User: The target is pyridoxamine 5'-phosphate oxidase from Nocardioides.

Target sequence: MSIPVDVADLPAAVAGFEQAFLLTTPRNGERAGRVKAVSVAPVVEGGRVRLPGPGRGTVLNVQDNPEATLLFAPTDPAAHSLLVDGRAEVDGDDVVLVATSAVLHRSHA

Starting minibinder sequence: MDDLSQSSFHRKLVRRSLKIIEKAIYEFLKLKEKTGNPKLRLDLEIDPKDPNIKVFIKFFKED

Computed backbone of the complex, before any changes:
């Protein structure tokens, strides 16, 4: 069950979360069809989210498939996660996610 | 079908894997809290087509 969140409200929506993970999905190569998740420290800039240094594997995945999801995990596993979908761009060693939609998603404990 | 924006490869794959990913994240966060090391990082990879997949978790202890 998901509750839509306006992308314009992302700065307020993310303020209650301490942990974030970037999810990427390569389409080509040996790891095609897998989901990679890495810890990130997001810097929210309106509808854009900068992800400093998420690692070479993540950068390569973004270059292969720019669709990405940023998952903000609650400290209480029974609470909602925030899922931010968007398209990612590589900026040197960083990734910048341009958010296109966001939802609060109920986690199961 | 043809509409990439509504049922993209990425979105389908993430949604199929979400329970497994969130469970792994929760266990990682418990480990991070238990060790008291704010620099621990998760780096995992899931193959949702194999329910017995290998989950590789990296821990990066250095700043």
């Amino acid at each position: 069950m998901s509750i839509p969140v306006d992308v314009a409200d992302l700065p307020a929506a993310v303020a209650g979360f301490e942990q974030a993970f970037l999810l990427t999905t390569p389409r080509n190569g040996e790891r095609a069809g897998r989901v990679k998740a890495v810890s990130v420290a997001p810097v929210v800039e309106g509808g854009r989210v900068r992800l400093p240094g998420p690692g070479r594997g993540t950068v390569l995945n973004v270059q292969d498939n720019p669709e990405a999801t940023l998952l903000f995990a609650p400290t209480d596993p029974a609470a909602h996660s925030l899922l931010v979908d968007g398209r990612a761009e590589v900026d040197g060693d960083d990734v910048v996610l341009v958010a296109t939609s966001a939802v609060l998603h109920r986690s199961h404990a | 079908m043809d509409d990439l924006s509504q049922s993209s490869f990425h979105r389908k794959l993430v949604r199929r894997s979400l329970k497994i990913i969130e469970k792994a994240i929760y266990e990682f966060l418990k480990l991070k809290e238990k060790t008291g090391n704010p620099k621990l990082r998760l780096d995992l990879e899931i193959d949702p087509k194999d329910p017995n997949i290998k989950v590789f978790i990296k821990f990066f202890k250095e700043d």

All structures and binding outcomes here are computed predictions, not measurements.

The first trial changes the binder by R41K, L44D, E45Q and I46L. Its Leu44 packs against target Ala37, and Glu45 forms salt bridges with target Arg31 and Arg34. How would this affect the interaction?

Model: It is predicted to weaken, so the start remains the reference. Backbone hydrogen bonds survive, but Asp44 loses the packing and neutral Gln45 loses both salt bridges. A more negative charge at 44 apparently cannot replace them.

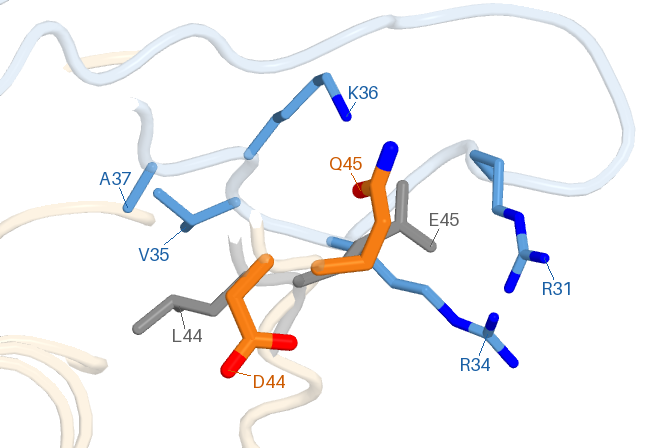
E45Q and L44D beside target Arg31, Arg34 and Ala37, with old side chains gray, new ones orange and target residues blue. The close-ups each come from a single predicted structure, whose polar contacts are dashed; a bond that most other predictions lack is treated as absent in the text.

User: Do R11K, I25E and L44P give the target a stronger partner? Binder Arg11 pairs with target Asp85, and Ile25 rests on target Phe21 and Leu71.

Model: No, a much weaker one is predicted. Lys11 loses the salt bridge, Glu25 brings charge against a hydrophobic patch, and proline generally suits strands poorly. Any could contribute.

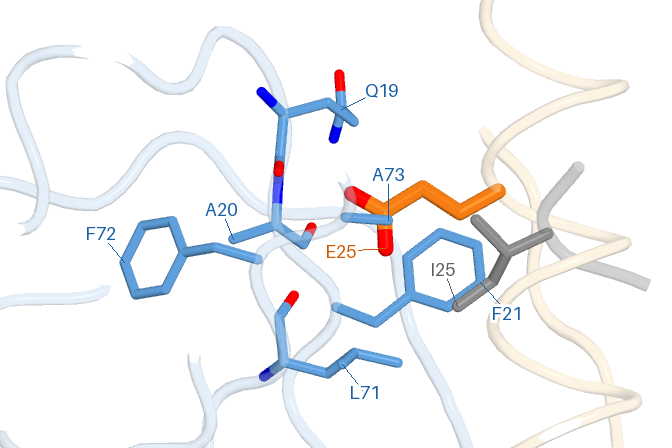
I25E near target Phe21, Leu71 and Ala73.

User: Report the expected outcome of L18V, R41Q and L44K. Binder Leu18 touches target Leu83 and His105, and Arg41 touches target Ser39.

Model: Likely greatly impaired. Val18 trades target His105 for Leu71, Gln41 hardly reaches Ser39, and Lys44 stops packing on Ala37. Looser packing is a plausible cause.

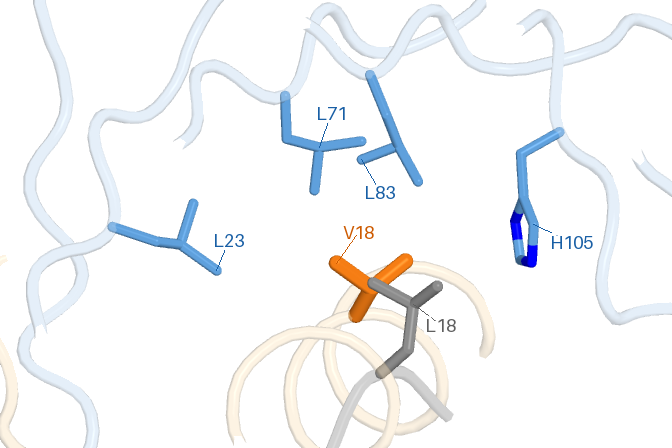
L18V among target Leu71, Leu83 and His105.

User: True or false: S8N, L29Y and P48S would cost binding. Binder Ser8 hydrogen-bonds to target Glu67, Leu29 contacts target Gln19, and Pro48 grazes target Gly33.

Model: False; predicted binding is retained, and the reference stays. Tyr29 additionally reaches target Phe21, Ala73 and Thr75, while Asn8 loses its hydrogen bond. The effects may cancel.

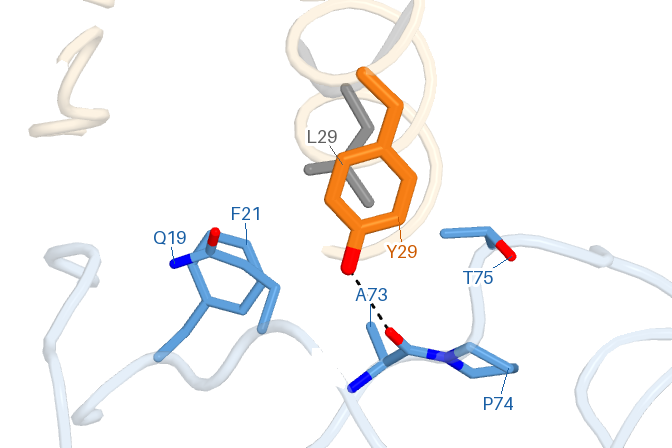
L29Y beside target Gln19, Phe21, Ala73 and Thr75.

User: Does the version with F9Y, D43E, L44V and P48L improve on the reference? Binder Phe9 lies against target Thr25 and Arg27, and Asp43 pairs with target Lys36.

Model: Yes, predicted binding improves, making this the new reference. Tyr9 keeps the ring packing and adds hydrogen bonds to the target backbone at Pro26 and Gly33. Leu48 gains a backbone bond with Gly33, and Glu43 keeps the salt bridge. The added bonds may help, though no change is isolated.

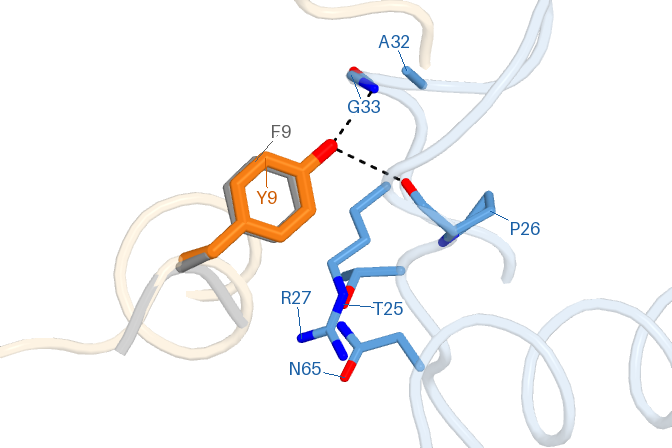
F9Y beside target Thr25, Pro26, Arg27 and Gly33.

User: How would L13Q, E45W and K49L affect the interaction? Binder Leu13 touches target Thr25, Gly33 and Val35; Glu45 now pairs with target Arg34 and Lys36.

Model: They are expected to weaken it. Gln13 retains only Thr25, and Trp45 lies against the basic residues without balancing their charge. Lost hydrophobic contact and salt bridges could both matter.

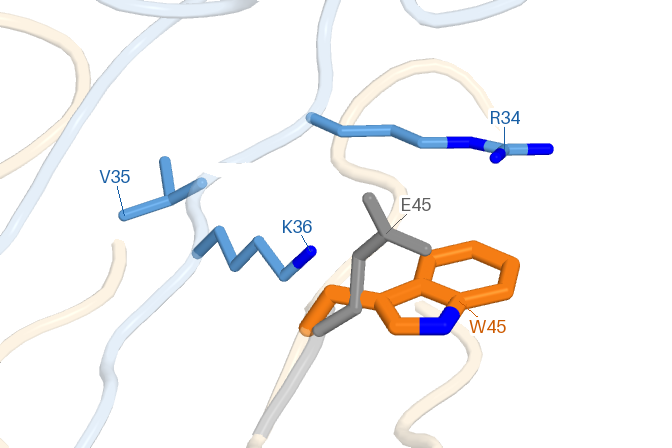
E45W near target Arg34 and Lys36.

User: Do L29Q, L42R and L48T make a stronger partner? Binder Leu42 packs against target Phe21 and bonds to target Ser39 through its backbone.

Model: No, a far weaker one in the model. Gln29 gains a hydrogen bond to target Gln19, but Arg42 loses Phe21 and the backbone pairing with Ser39. Thr48 loses its bond to target Gly33, so the binder's strand probably loosens at both ends.

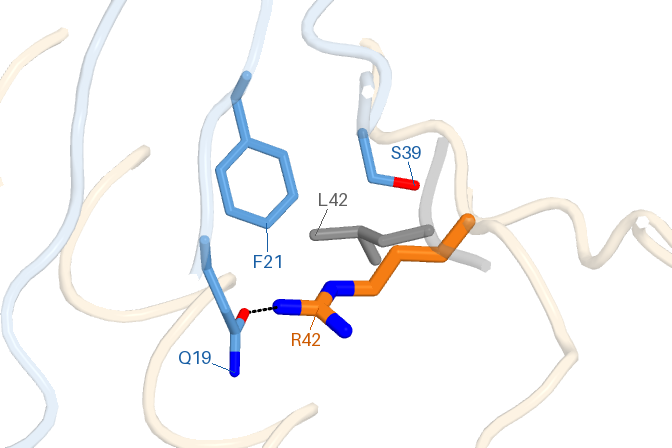
L42R near target Phe21 and Ser39.

User: Report the expected outcome of Y9F, R11Q, S17R and K32N. Binder Tyr9 bonds to the target backbone, Arg11 pairs with target Glu67 and Asp85, and Ser17 touches target Val35.

Model: Likely severely impaired. Phe9 lacks the bonding hydroxyl, Gln11 forms neither salt bridge, and Arg17 finds no lasting contact. The start also had Phe9, so that reversal probably isn't the whole explanation.

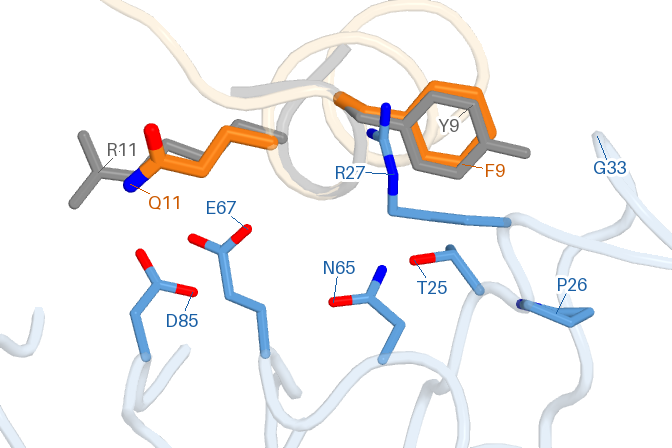
Y9F and R11Q with target Pro26, Gly33, Glu67 and Asp85.

User: True or false: H10F, E45D and L48V would cost binding. Binder His10 hydrogen-bonds to target Thr25, Thr69 and the Glu67 backbone.

Model: True, a large loss is predicted. Phe10 still packs but cannot make those bonds, and neighboring Tyr9 loses its own. Val48 gives up the bond to target Gly33. Asp45 still forms salt bridges, so the lost hydrogen bonds seem likelier causes.

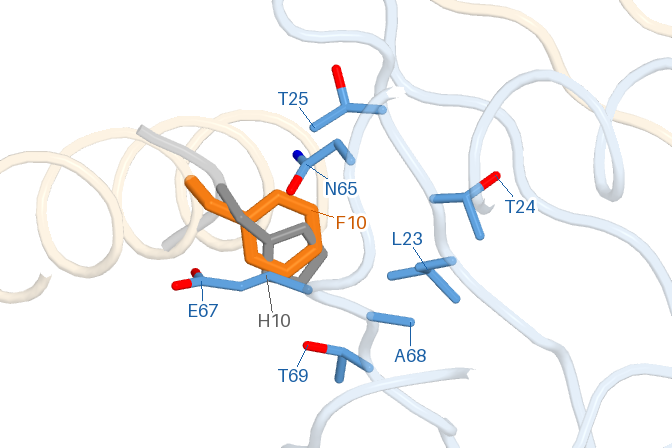
H10F among target Thr25, Glu67 and Thr69.

User: Does the version with Y9D, H10D and K32R bind better? Binder Tyr9 and His10 both contact target Thr25, while Lys32 only brushes target Gln19.

Model: No, computed binding declines sharply. Asp9 has no stable contact, and Asp10 turns to target Arg27 and Asn65. Arg32 bonds to Gln19, but these new polar contacts apparently cannot replace two rings that both pack and hydrogen-bond.

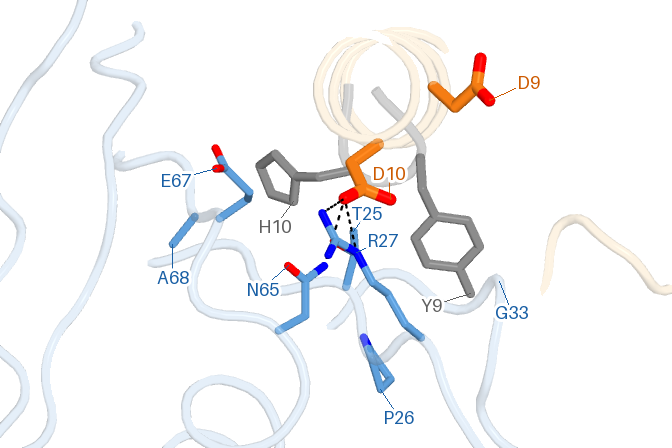
H10D and Y9D near target Thr25, Arg27 and Asn65.

User: How would V44P, L48Y and K49E affect the interaction? Binder Val44 and Leu48 make backbone bonds with target Ala37 and Gly33, and Lys49 touches target Ala32 and Gly33.

Model: They are predicted to weaken it greatly. Backbone bonding persists at both positions, while Glu49 loses Ala32. Proline lacks an amide hydrogen and may strain the strand, though the contacts don't clearly explain so large a drop.

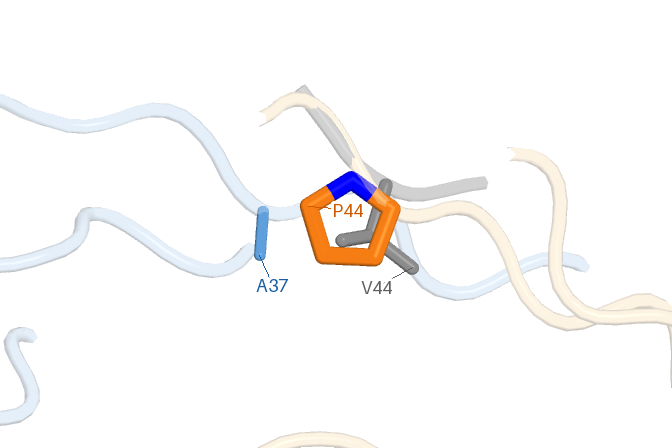
V44P beside target Ala37.

User: Do I25V, N37D and I46V make a stronger partner? Binder Ile25 touches target Phe21 and Leu71, Asn37 has no steady contact, and Ile46 pairs with the target Val35 backbone.

Model: Yes, a stronger one is predicted, and it becomes the reference. Val25 keeps only Phe21, Val46 keeps its pairing, and Asp37 stays off the interface. Binder Ile21 regains contact with target Val35. Smaller side chains may let the helix settle, but the contacts offer no clear explanation.

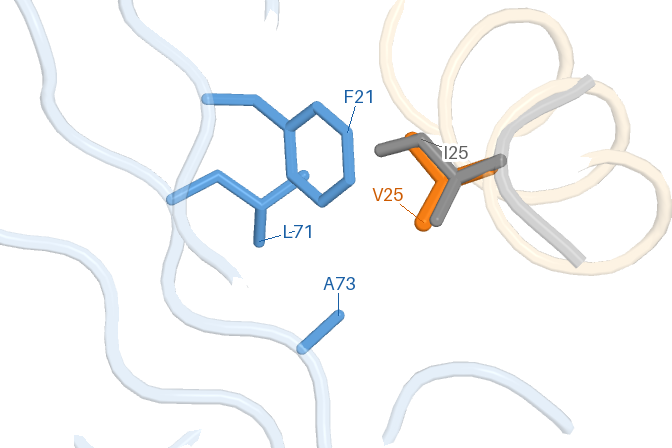
I25V near target Phe21 and Leu71.

User: Report the expected outcome of L18F, V25L, V44T and V46A. Binder Leu18 rests on target Leu83 and His105, and Val25 on target Phe21.

Model: Likely heavily impaired. Phe18 and Leu25 both reach target Leu71, yet binder Ile21 loses target Leu23 and Ala37. The added bulk may displace the helix, and alanine at 46 may support the strand less well.

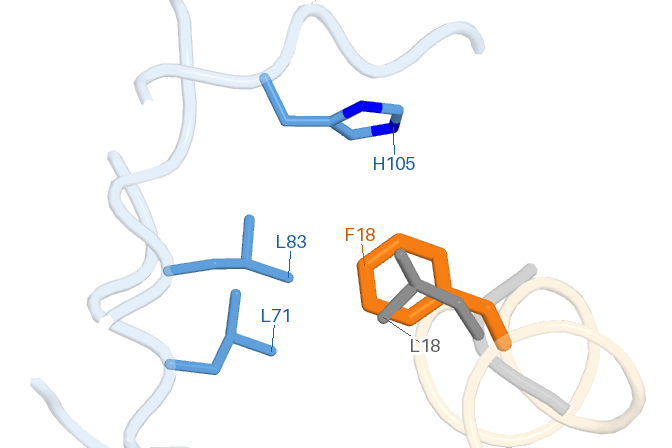
L18F among target Leu71, Leu83 and His105.

User: True or false: S17A, E22L and Y26F would cost binding. Binder Ser17 touches target Val35, Glu22 hydrogen-bonds to target His105, and Tyr26 rests on target Pro77.

Model: False; modeled binding holds, and the reference stays. Ala17 keeps Val35, Leu22 packs against target Leu71, and Phe26 adds target Pro74 and Ser107. New packing may offset the lost hydrogen bond.

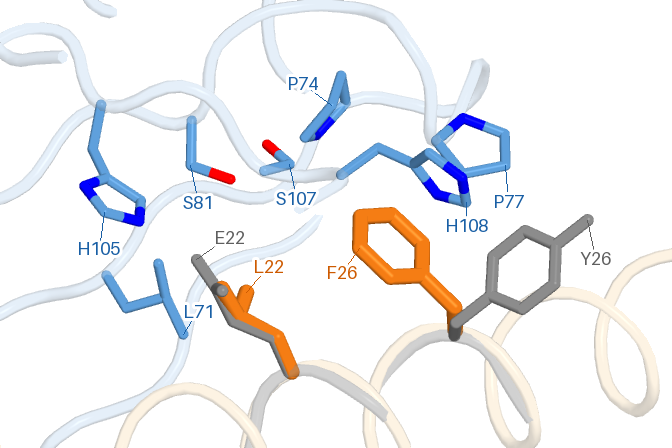
E22L and Y26F near target Leu71, Pro74, Pro77 and His105.

User: Does the version with F28M, L42T, E43Y and V46G bind better? Binder Phe28 and Leu42 both contact target Phe21, and Glu43 pairs with target Lys36.

Model: No, predicted binding falls steeply. Met28 scarcely reaches Phe21, Thr42 loses it, and Tyr43 cannot form the salt bridge. Uncovering Phe21 probably hurts, and flexible Gly46 may destabilize the strand.

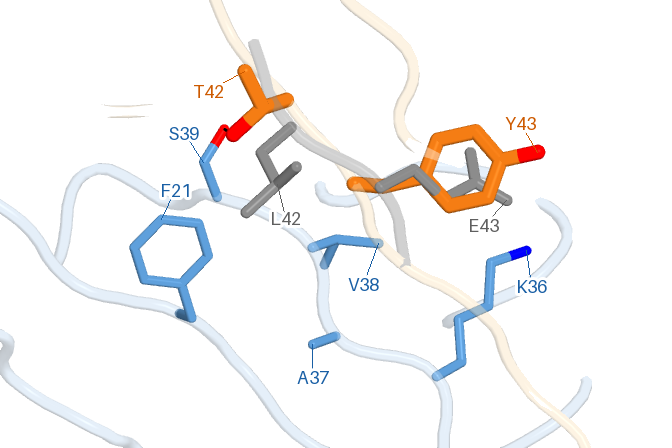
L42T and E43Y beside target Phe21, Lys36 and Ser39.

User: How would L29I, K49T and F60Y affect the interaction? Binder Leu29 touches target Gln19, Lys49 bonds to the target backbone at Glu30 and Ala32, and Phe60 has no steady contact.

Model: They likely wouldn't change it, so the reference stays. Ile29 keeps Gln19, and Tyr60 remains off the interface. Thr49 exchanges those bonds for contact with target Gly33, suggesting they are dispensable.

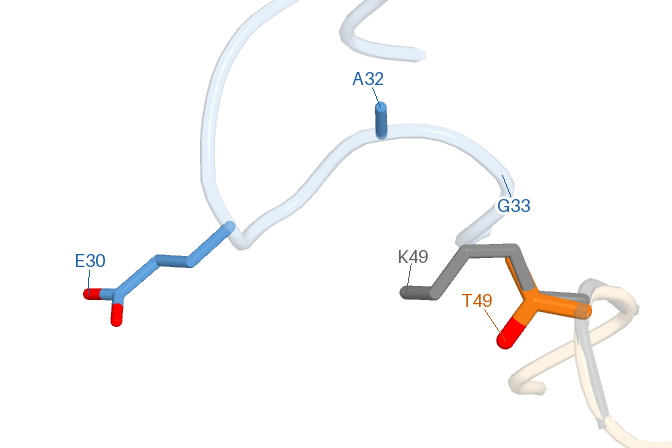
K49T near target Glu30, Ala32 and Gly33.

User: Do F28A, K32E and E45Q make a stronger partner? Binder Phe28 packs against target Phe21, Lys32 bonds to target Gln19, and Glu45 pairs with target Arg31 and Arg34.

Model: No, a weaker one is predicted. Ala28 and Glu32 lose contact, and Gln45 replaces the salt bridges with a hydrogen bond to Arg34. This again suggests that aromatic packing and charge pairing matter, without separating them.

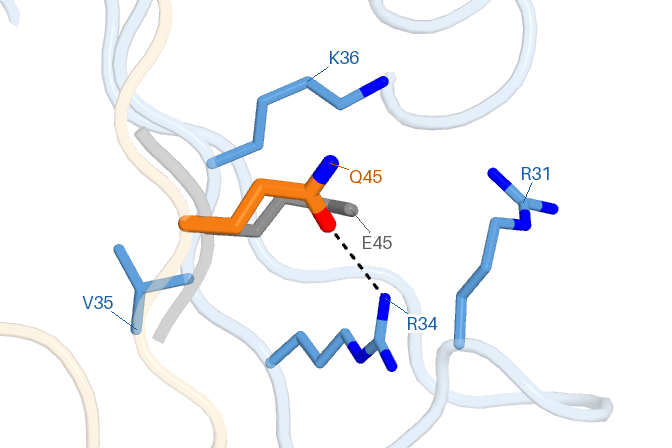
E45Q beside target Arg31, Arg34 and Lys36.

User: Which design is best overall, and what does this target want?

Model: The best predicted design carries F9Y, I25V, N37D, D43E, L44V, I46V and P48L.

Final sequence: MDDLSQSSYHRKLVRRSLKIIEKAVYEFLKLKEKTGDPKLRLEVEVDLKDPNIKVFIKFFKED

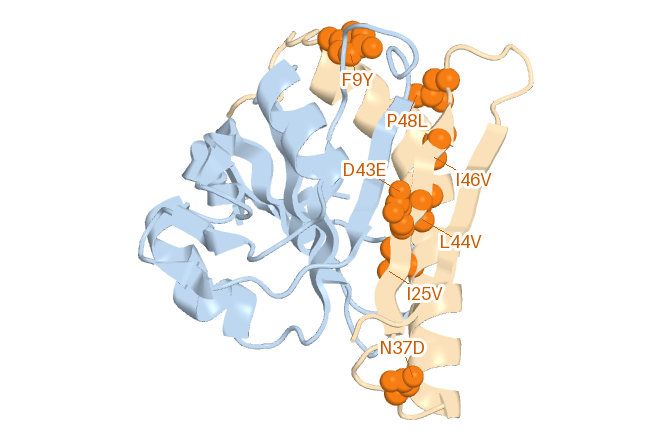
The final complex, with the target pale blue, the binder pale orange and side chains that differ from the start as orange spheres.

The predictions favor a helix lying across the target's sheet and a strand pairing with target Val35, Ala37 and Ser39. Changes always came in groups, so individual preferences are inferences.

On the binder's helix, they favor Tyr9 and His10 for packing and hydrogen bonds around target Thr25, and Arg11 opposite target Asp85. Medium-sized hydrophobic residues suit binder positions 13, 18 and 21, while Val25, Phe28 and Leu42 cover target Phe21. Along the binder's strand, they favor valines at 44 and 46, followed by Leu48, and acids at 43 and 45 facing target Arg31, Arg34 and Lys36.

Binder positions 22, 26, 29 and 49 tolerate some variation. The predictions argue against charge at 25, 42 or 44, proline or glycine in the strand, replacing His10, and removing the acid at 45.